Mutating a minibinder against a META domain protein

How does a small protein grip a surface where exposed backbone, nonpolar side chains and acidic groups lie side by side? That was the problem posed by this site on a META domain-containing protein from Xanthomonadaceae. Every structure and binding effect described here was computed, and none was measured.

The target sequence: MTMPRSAGLLPLLLLVACSGAMAPDPGPTDAAADPLAQVGRWSLQGATDARGQPIAEVLPGGRALHALAFGGGRVAIEHGCNHIGGSYRIESGGWLRVGEMESTLMACEDQALMAADAAVAGLLEGRAQWRIAESYPERLVLEHDDGRSSRWVADRPPH

The starting minibinder, 75 residues long: MRTFPFEKQGEIVDFEFDPRTGLLYPPEPAKLIDEILADPELLASFARFIEEIVAELGYGEAILSRKGVRLVPPR

Modelled complex:
Amino acid sequence: MTMPRSAGLLPLLLLVACSGAMAPDPGPTDAAADPLAQVGRWSLQGATDARGQPIAEVLPGGRALHALAFGGGRVAIEHGCNHIGGSYRIESGGWLRVGEMESTLMACEDQALMAADAAVAGLLEGRAQWRIAESYPERLVLEHDDGRSSRWVADRPPH
Amino acid sequence: MRTFPFEKQGEIVDFEFDPRTGLLYPPEPAKLIDEILADPELLASFARFIEEIVAELGYGEAILSRKGVRLVPPR
Repeated sequence: MTMPRSAGLLPLLLLVACSGAMAPDPGPTDAAADPLAQVGRWSLQGATDARGQPIAEVLPGGRALHALAFGGGRVAIEHGCNHIGGSYRIESGGWLRVGEMESTLMACEDQALMAADAAVAGLLEGRAQWRIAESYPERLVLEHDDGRSSRWVADRPPH
Repeated sequence: MRTFPFEKQGEIVDFEFDPRTGLLYPPEPAKLIDEILADPELLASFARFIEEIVAELGYGEAILSRKGVRLVPPR
């Protein structure tokens, strides 16, 4: 024990208090704080599990077909067999929270794509750290609480 | 309340339809839906099962979530 005799619990409490509780987060009071929606659409590049291995289910036939569209508090997964969507919000500390995903149930003969629909939806549901690299086209990385990661590219015309 | 039998691996799972909410659901919806979503062949057969119910009851579409399937009226 290397703590000084001056209230040893106070140093630990001060460390907790110094974890960033001073600054107000730009949450609901920042109407311009949705950079995911500003890009419009994001094309899937790939995803990795918590061990860094590729998640093959999101690449039906080895190809990433899905895209994300953020806007109006809703995220949609596009270019699959079915229409898939859920609520989302940007939370303080660089977090994205995606609510329970809902999907249409149209019959689709491409079973690998139906499985990919489910895999992408399951990947997105929950909470992730998000970051956007300043490149053209923009690149989005989602790092999920469970250690999975996904990479996306803005759907931009070439320069 | 009507029931609709879904065949899963040789067993029958009865889905109940509540016309007041539009919800079509099995006894343990989150567990069963997770199993269906993990199996591409089962998901395909489930989608056909739901399409037939939508048509029979005169609904427009079906929305899957972990609570079951919500039937949406035609536009």

In the starting model, the binder's second helix lay against target Leu105, Ala107, Gln111, Met114 and Ala115, while its fourth strand paired with the backbone of target Ser103. Each variant was made from, and compared with, the best design so far, called the parent.

1. L64Y was predicted to boost binding greatly. On the fourth strand, binder Leu64 had made the backbone hydrogen bond to target Ser103 and touched Leu105. Tyrosine kept both interactions and also packed against Ser103, as did its binder neighbour Ile63. The broad ring probably covered the paired strands more fully. This variant became the parent.

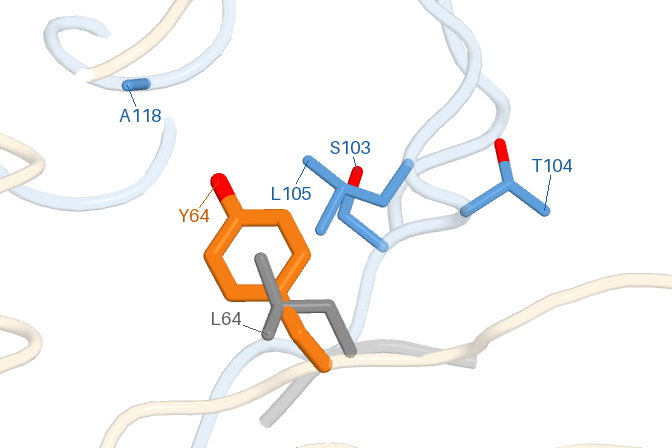
L64Y, with the old side chain gray, the new one orange, and target Ser103, Thr104, Leu105 and Ala118 blue. In every panel, a dashed line is a polar contact in that particular model; only those that persist from model to model count as bonds in the text.

2. A47G was predicted to impair binding severely. In the parent's second helix, Ala47 rested against target Leu105 and Ala107; with glycine, the binder could not be placed reliably. Losing the methyl group may have both removed packing and loosened the helix.

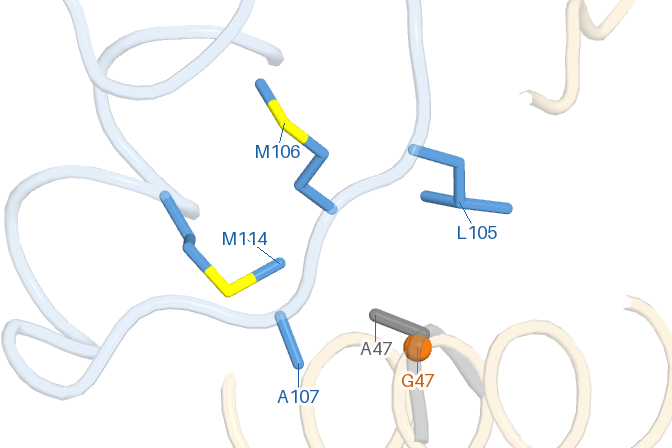
A47G overlaid on the parent's pose, with target Leu105, Met106, Ala107 and Met114.

3. With E51R, binding was predicted to diminish. Binder Glu51, a helical turn further along, had touched target Met106 and Ala107 and hydrogen-bonded to the Ala107 backbone. Arginine retained only the Ala107 packing, presumably because its side chain cannot accept a hydrogen bond as a carboxylate does.

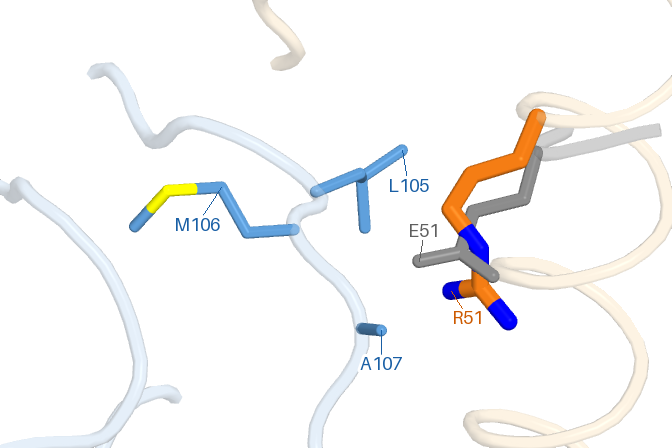
E51R beside target Leu105, Met106 and Ala107.

4. A47H was predicted to diminish binding sharply. No dependable complex emerged, so the histidine's contacts were unknown. Its polar ring was probably too large for the space alanine occupied against target Leu105 and Ala107.

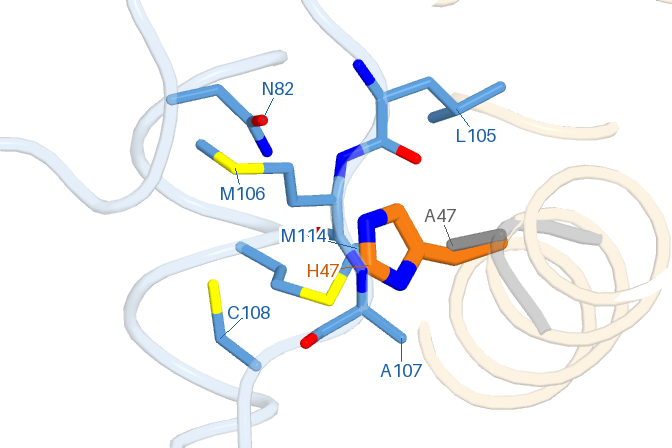
A47H superimposed on the parent's pose, near target Asn82, Leu105, Ala107 and Met114.

5. F4Y and L42V together were predicted to improve binding. Neither binder position, in the first strand and second helix respectively, made a lasting contact with the target before or after. The contacts therefore did not explain the gain, and neither mutation could be credited alone. Both were carried forward.

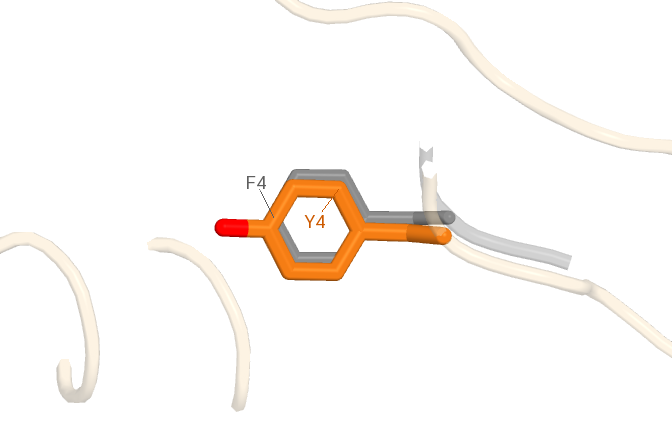
F4Y, with no target residue near enough to draw.

6. E61R, on the fourth strand, was predicted to impair binding. Glutamate and arginine alike only grazed target Thr104, and binder Tyr64 picked up a contact with that threonine. These contacts offered no clear reason for the cost of reversing the charge.

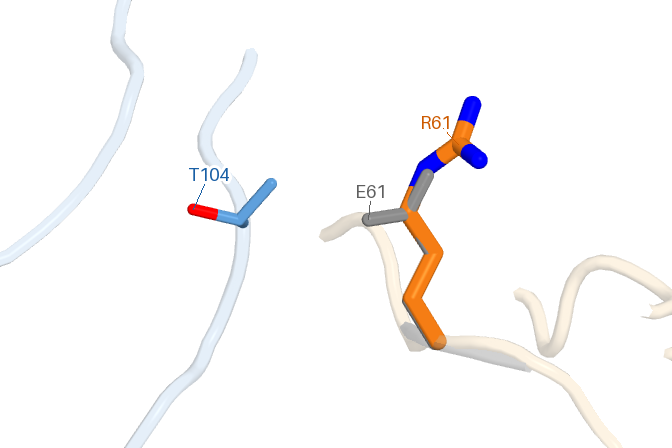
E61R next to target Thr104.

7. A44F was predicted to boost binding. From the second helix, binder Ala44 had reached only target Gln111, whereas phenylalanine also reached Ala107, Cys108 and Met114. Elsewhere, binder Lys67 gained a salt bridge with target Glu100. The larger side chain likely buried surface that alanine had left open, and this variant became the parent.

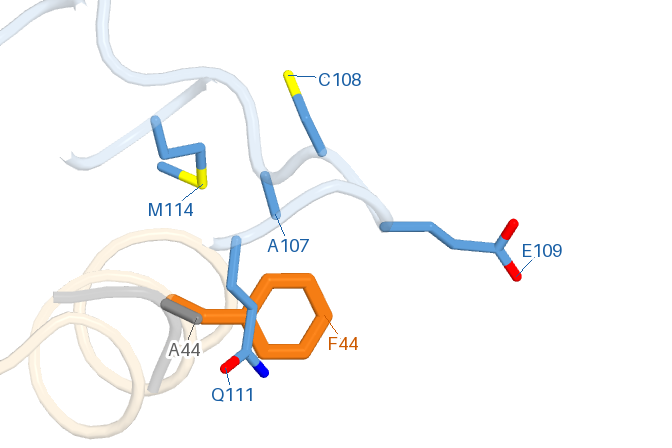
A44F among target Ala107, Cys108, Glu109, Gln111 and Met114.

8. A47L was predicted to impair binding greatly. Alanine's fit against target Leu105 and Ala107 gave way to an uncertain placement of the whole binder. Since leucine is nonpolar and favors helices, its bulk was the likeliest difficulty.

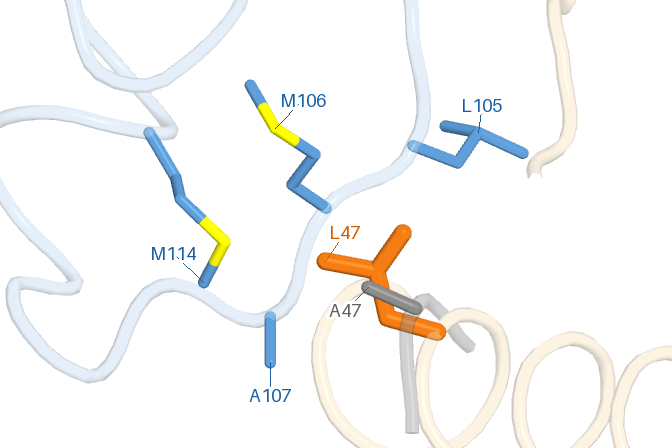
A47L with target Leu105, Met106, Ala107 and Met114.

9. Combining E41P with A47Y was predicted to diminish binding steeply. Binder Glu41 had brushed target Gln111, and Ala47 had sat against target Leu105 and Ala107, but the variant gave no trustworthy arrangement. Proline might have disturbed the helix, although the other mutations at position 47 suggested that tyrosine alone could have been enough.

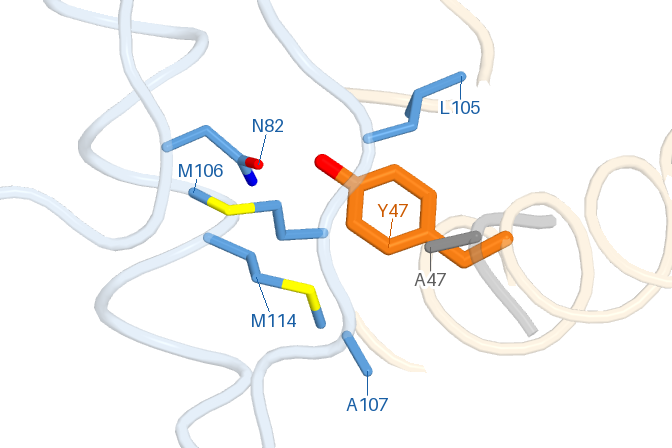
A47Y with target Asn82, Leu105, Met106, Ala107 and Met114.

10. F44M with R66H was predicted to impair binding. Methionine preserved phenylalanine's contacts with target Ala107, Cys108, Gln111 and Met114, and histidine in the binder's loop preserved the backbone hydrogen bond to target Glu100. Unchanged partners left the loss unexplained, and either mutation could have contributed.

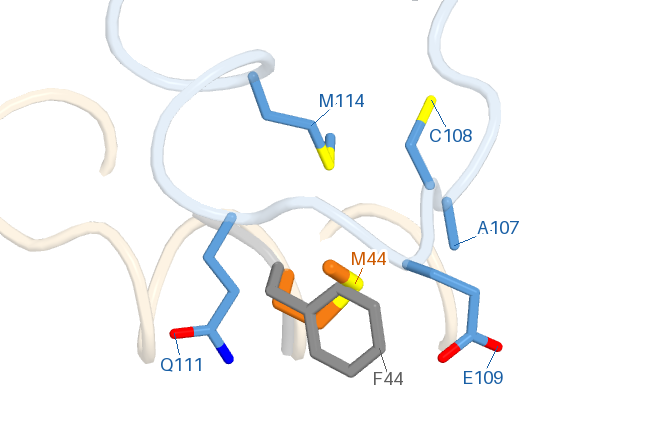
F44M facing target Ala107, Cys108, Glu109, Gln111 and Met114.

11. F44L was predicted to leave binding about the same. Leucine gave up the contact with target Cys108 but still met Ala107, Gln111 and Met114. Apparently neither an aromatic ring nor the cysteine contact was essential here. The parent kept Phe44.

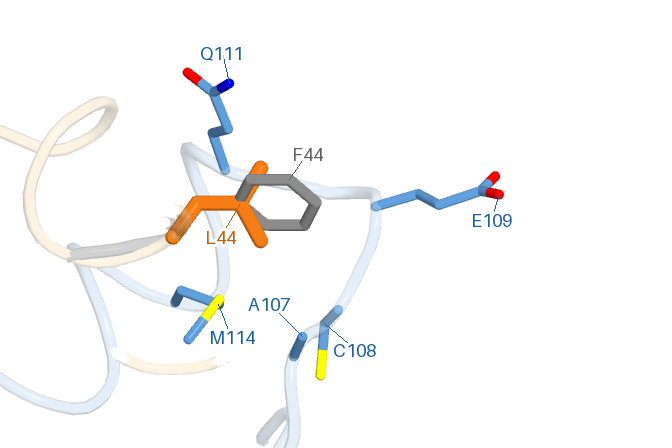
F44L alongside target Ala107, Cys108, Glu109, Gln111 and Met114.

12. After E41L, predicted binding was essentially unchanged. Like glutamate, leucine at this second-helix position only skimmed target Gln111. The side chain probably lay too far toward the rim for its charge to matter, and Glu41 stayed.

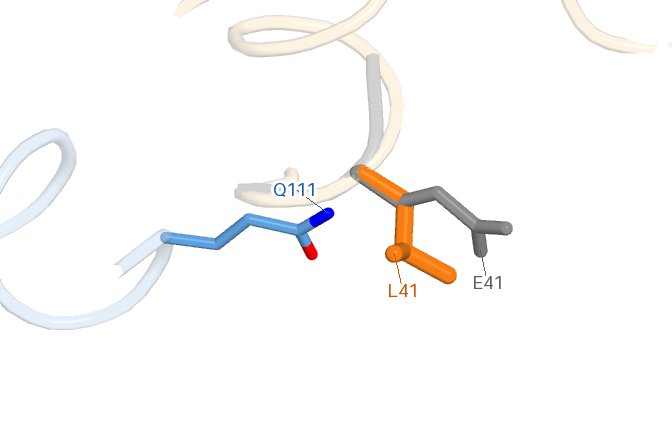
E41L near target Gln111.

13. A47I was predicted to diminish binding drastically. The modelled complex was again too uncertain to interpret. Isoleucine branches right next to the backbone, and it plausibly crowded target Leu105 and Ala107 where alanine had fitted.

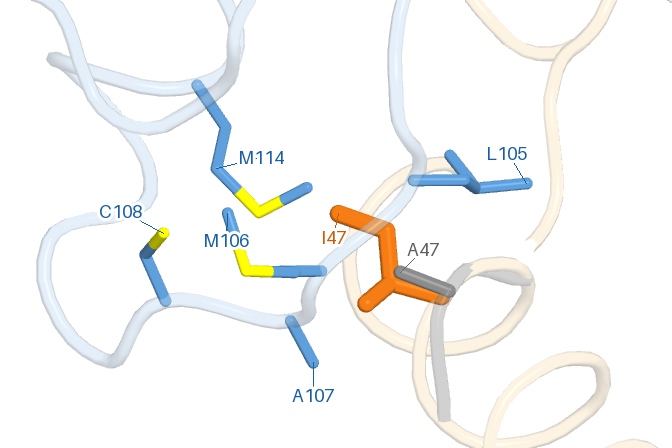
A47I placed onto the parent's pose, with target Leu105, Met106, Ala107, Cys108 and Met114.

14. The pair F46L and A62G was predicted to impair binding heavily. In the second helix, leucine still touched target Leu105, and in the fourth strand, glycine still paired with the Leu105 backbone. However, binder Ser65 lost its packing against target Glu102, and binder Lys67 its backbone hydrogen bond to target Glu100. A more flexible strand or a smaller helix side chain might have unsettled that end of the interface, but the effects were not separated.

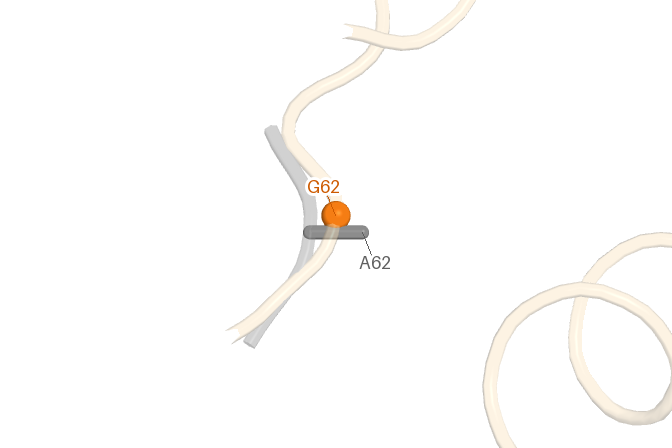
A62G, with no target residue within drawing distance.

15. With Y64D, binding was predicted to diminish greatly. Aspartate held the backbone bond to target Ser103 and the Leu105 contact, but no longer packed against Ser103. Other binder contacts also disappeared: Ile63 with target Ser103, Ala47 with target Leu105, and Ser65's hydrogen bond to target Glu100. New contacts from binder Arg66 to target Glu100 and binder Val69 to target Leu105 did not compensate. Putting a charge against nonpolar surface probably added to the cost of losing the ring.

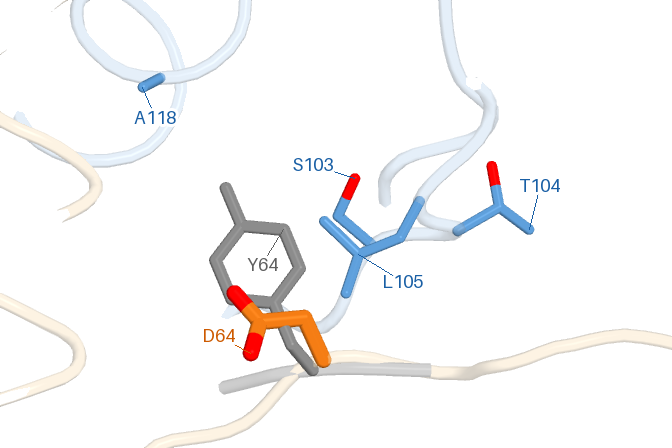
Y64D beside target Ser103, Thr104, Leu105 and Ala118.

16. E41W made no appreciable difference to predicted binding. Tryptophan settled against target Gln111, which glutamate had hardly reached, yet extra contact at this edge seemed to be worth little. The parent was retained.

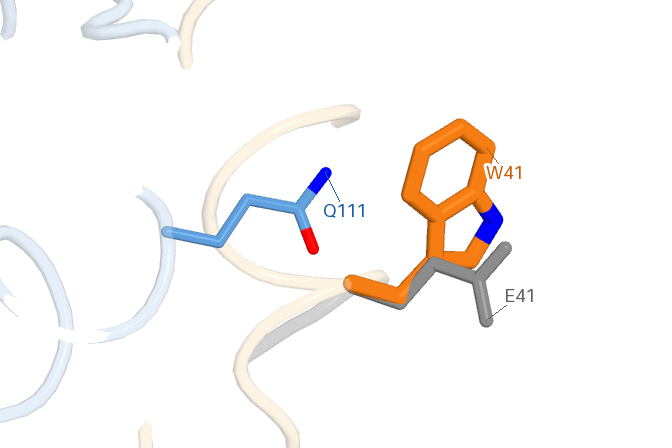
E41W next to target Gln111.

17. Y64Q was predicted to impair binding. Glutamine maintained the backbone bond to target Ser103 but lost tyrosine's packing against Ser103 and Leu105. Binder Ile63 also let go of target Ser103, and binder Ser65 of target Glu100. A flexible polar side chain apparently supported the strand less well than the ring had.

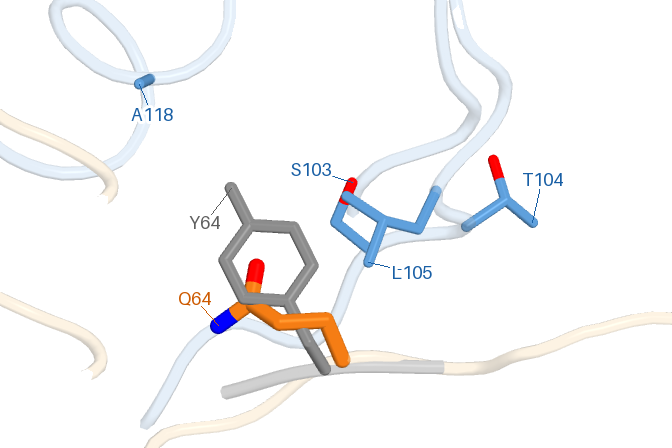
Y64Q with target Ser103, Thr104, Leu105 and Ala118.

18. Together, I33F and Y64M were predicted to diminish binding. Position 33, in the binder's first helix, had no persistent target contact with either side chain. Methionine kept the backbone bond to target Ser103 and touched Leu105, but lost the Ser103 packing, while binder Ser65 withdrew from target Glu102. This resembled the other tyrosine replacements, though I33F could have contributed.

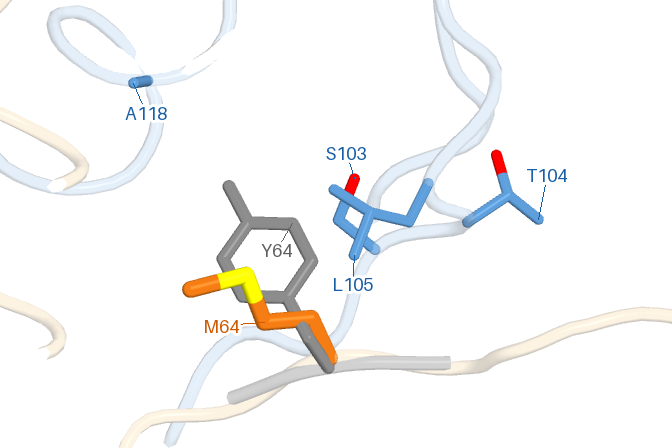
Y64M near target Ser103, Thr104, Leu105 and Ala118.

The best design overall was variant 7, which carried F4Y, L42V, A44F and L64Y and was predicted to bind far better than the starting minibinder.

Its sequence: MRTYPFEKQGEIVDFEFDPRTGLLYPPEPAKLIDEILADPEVLFSFARFIEEIVAELGYGEAIYSRKGVRLVPPR

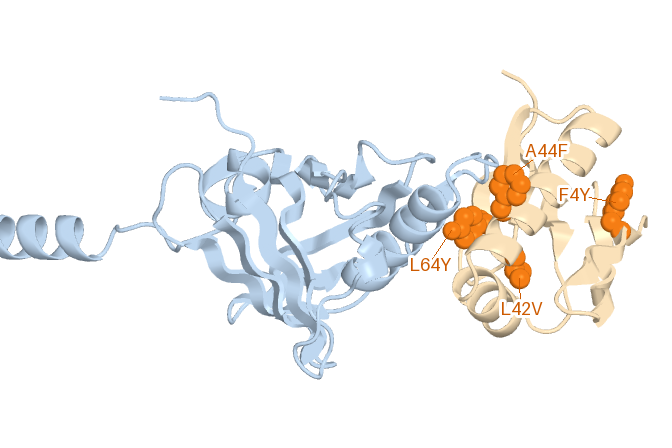
The final complex, with the target pale blue, the binder pale orange, and side chains that differ from the start as orange spheres.

Taken together, the predictions favored a binder that gripped the region around target Leu105 with both a strand and a helix. On the strand, binder positions 62 and 64 paired with the backbones of target Leu105 and Ser103. Tyrosine was preferred at 64, where it alone among the residues tried also packed against Ser103. Just beyond, binder Ser65, Arg66 and Lys67 made polar contacts with target Glu100.

On the binder's helix, the predictions favored a sizeable nonpolar residue such as phenylalanine or leucine at 44, alanine at 47, and glutamate at 51 to hydrogen-bond with the target Ala107 backbone. Position 41 tolerated large nonpolar residues without benefit. They argued against glycine or anything bulky at 47, arginine at 51 or 61, aspartate or glutamine at 64, and the combination of leucine at 46 with glycine at 62.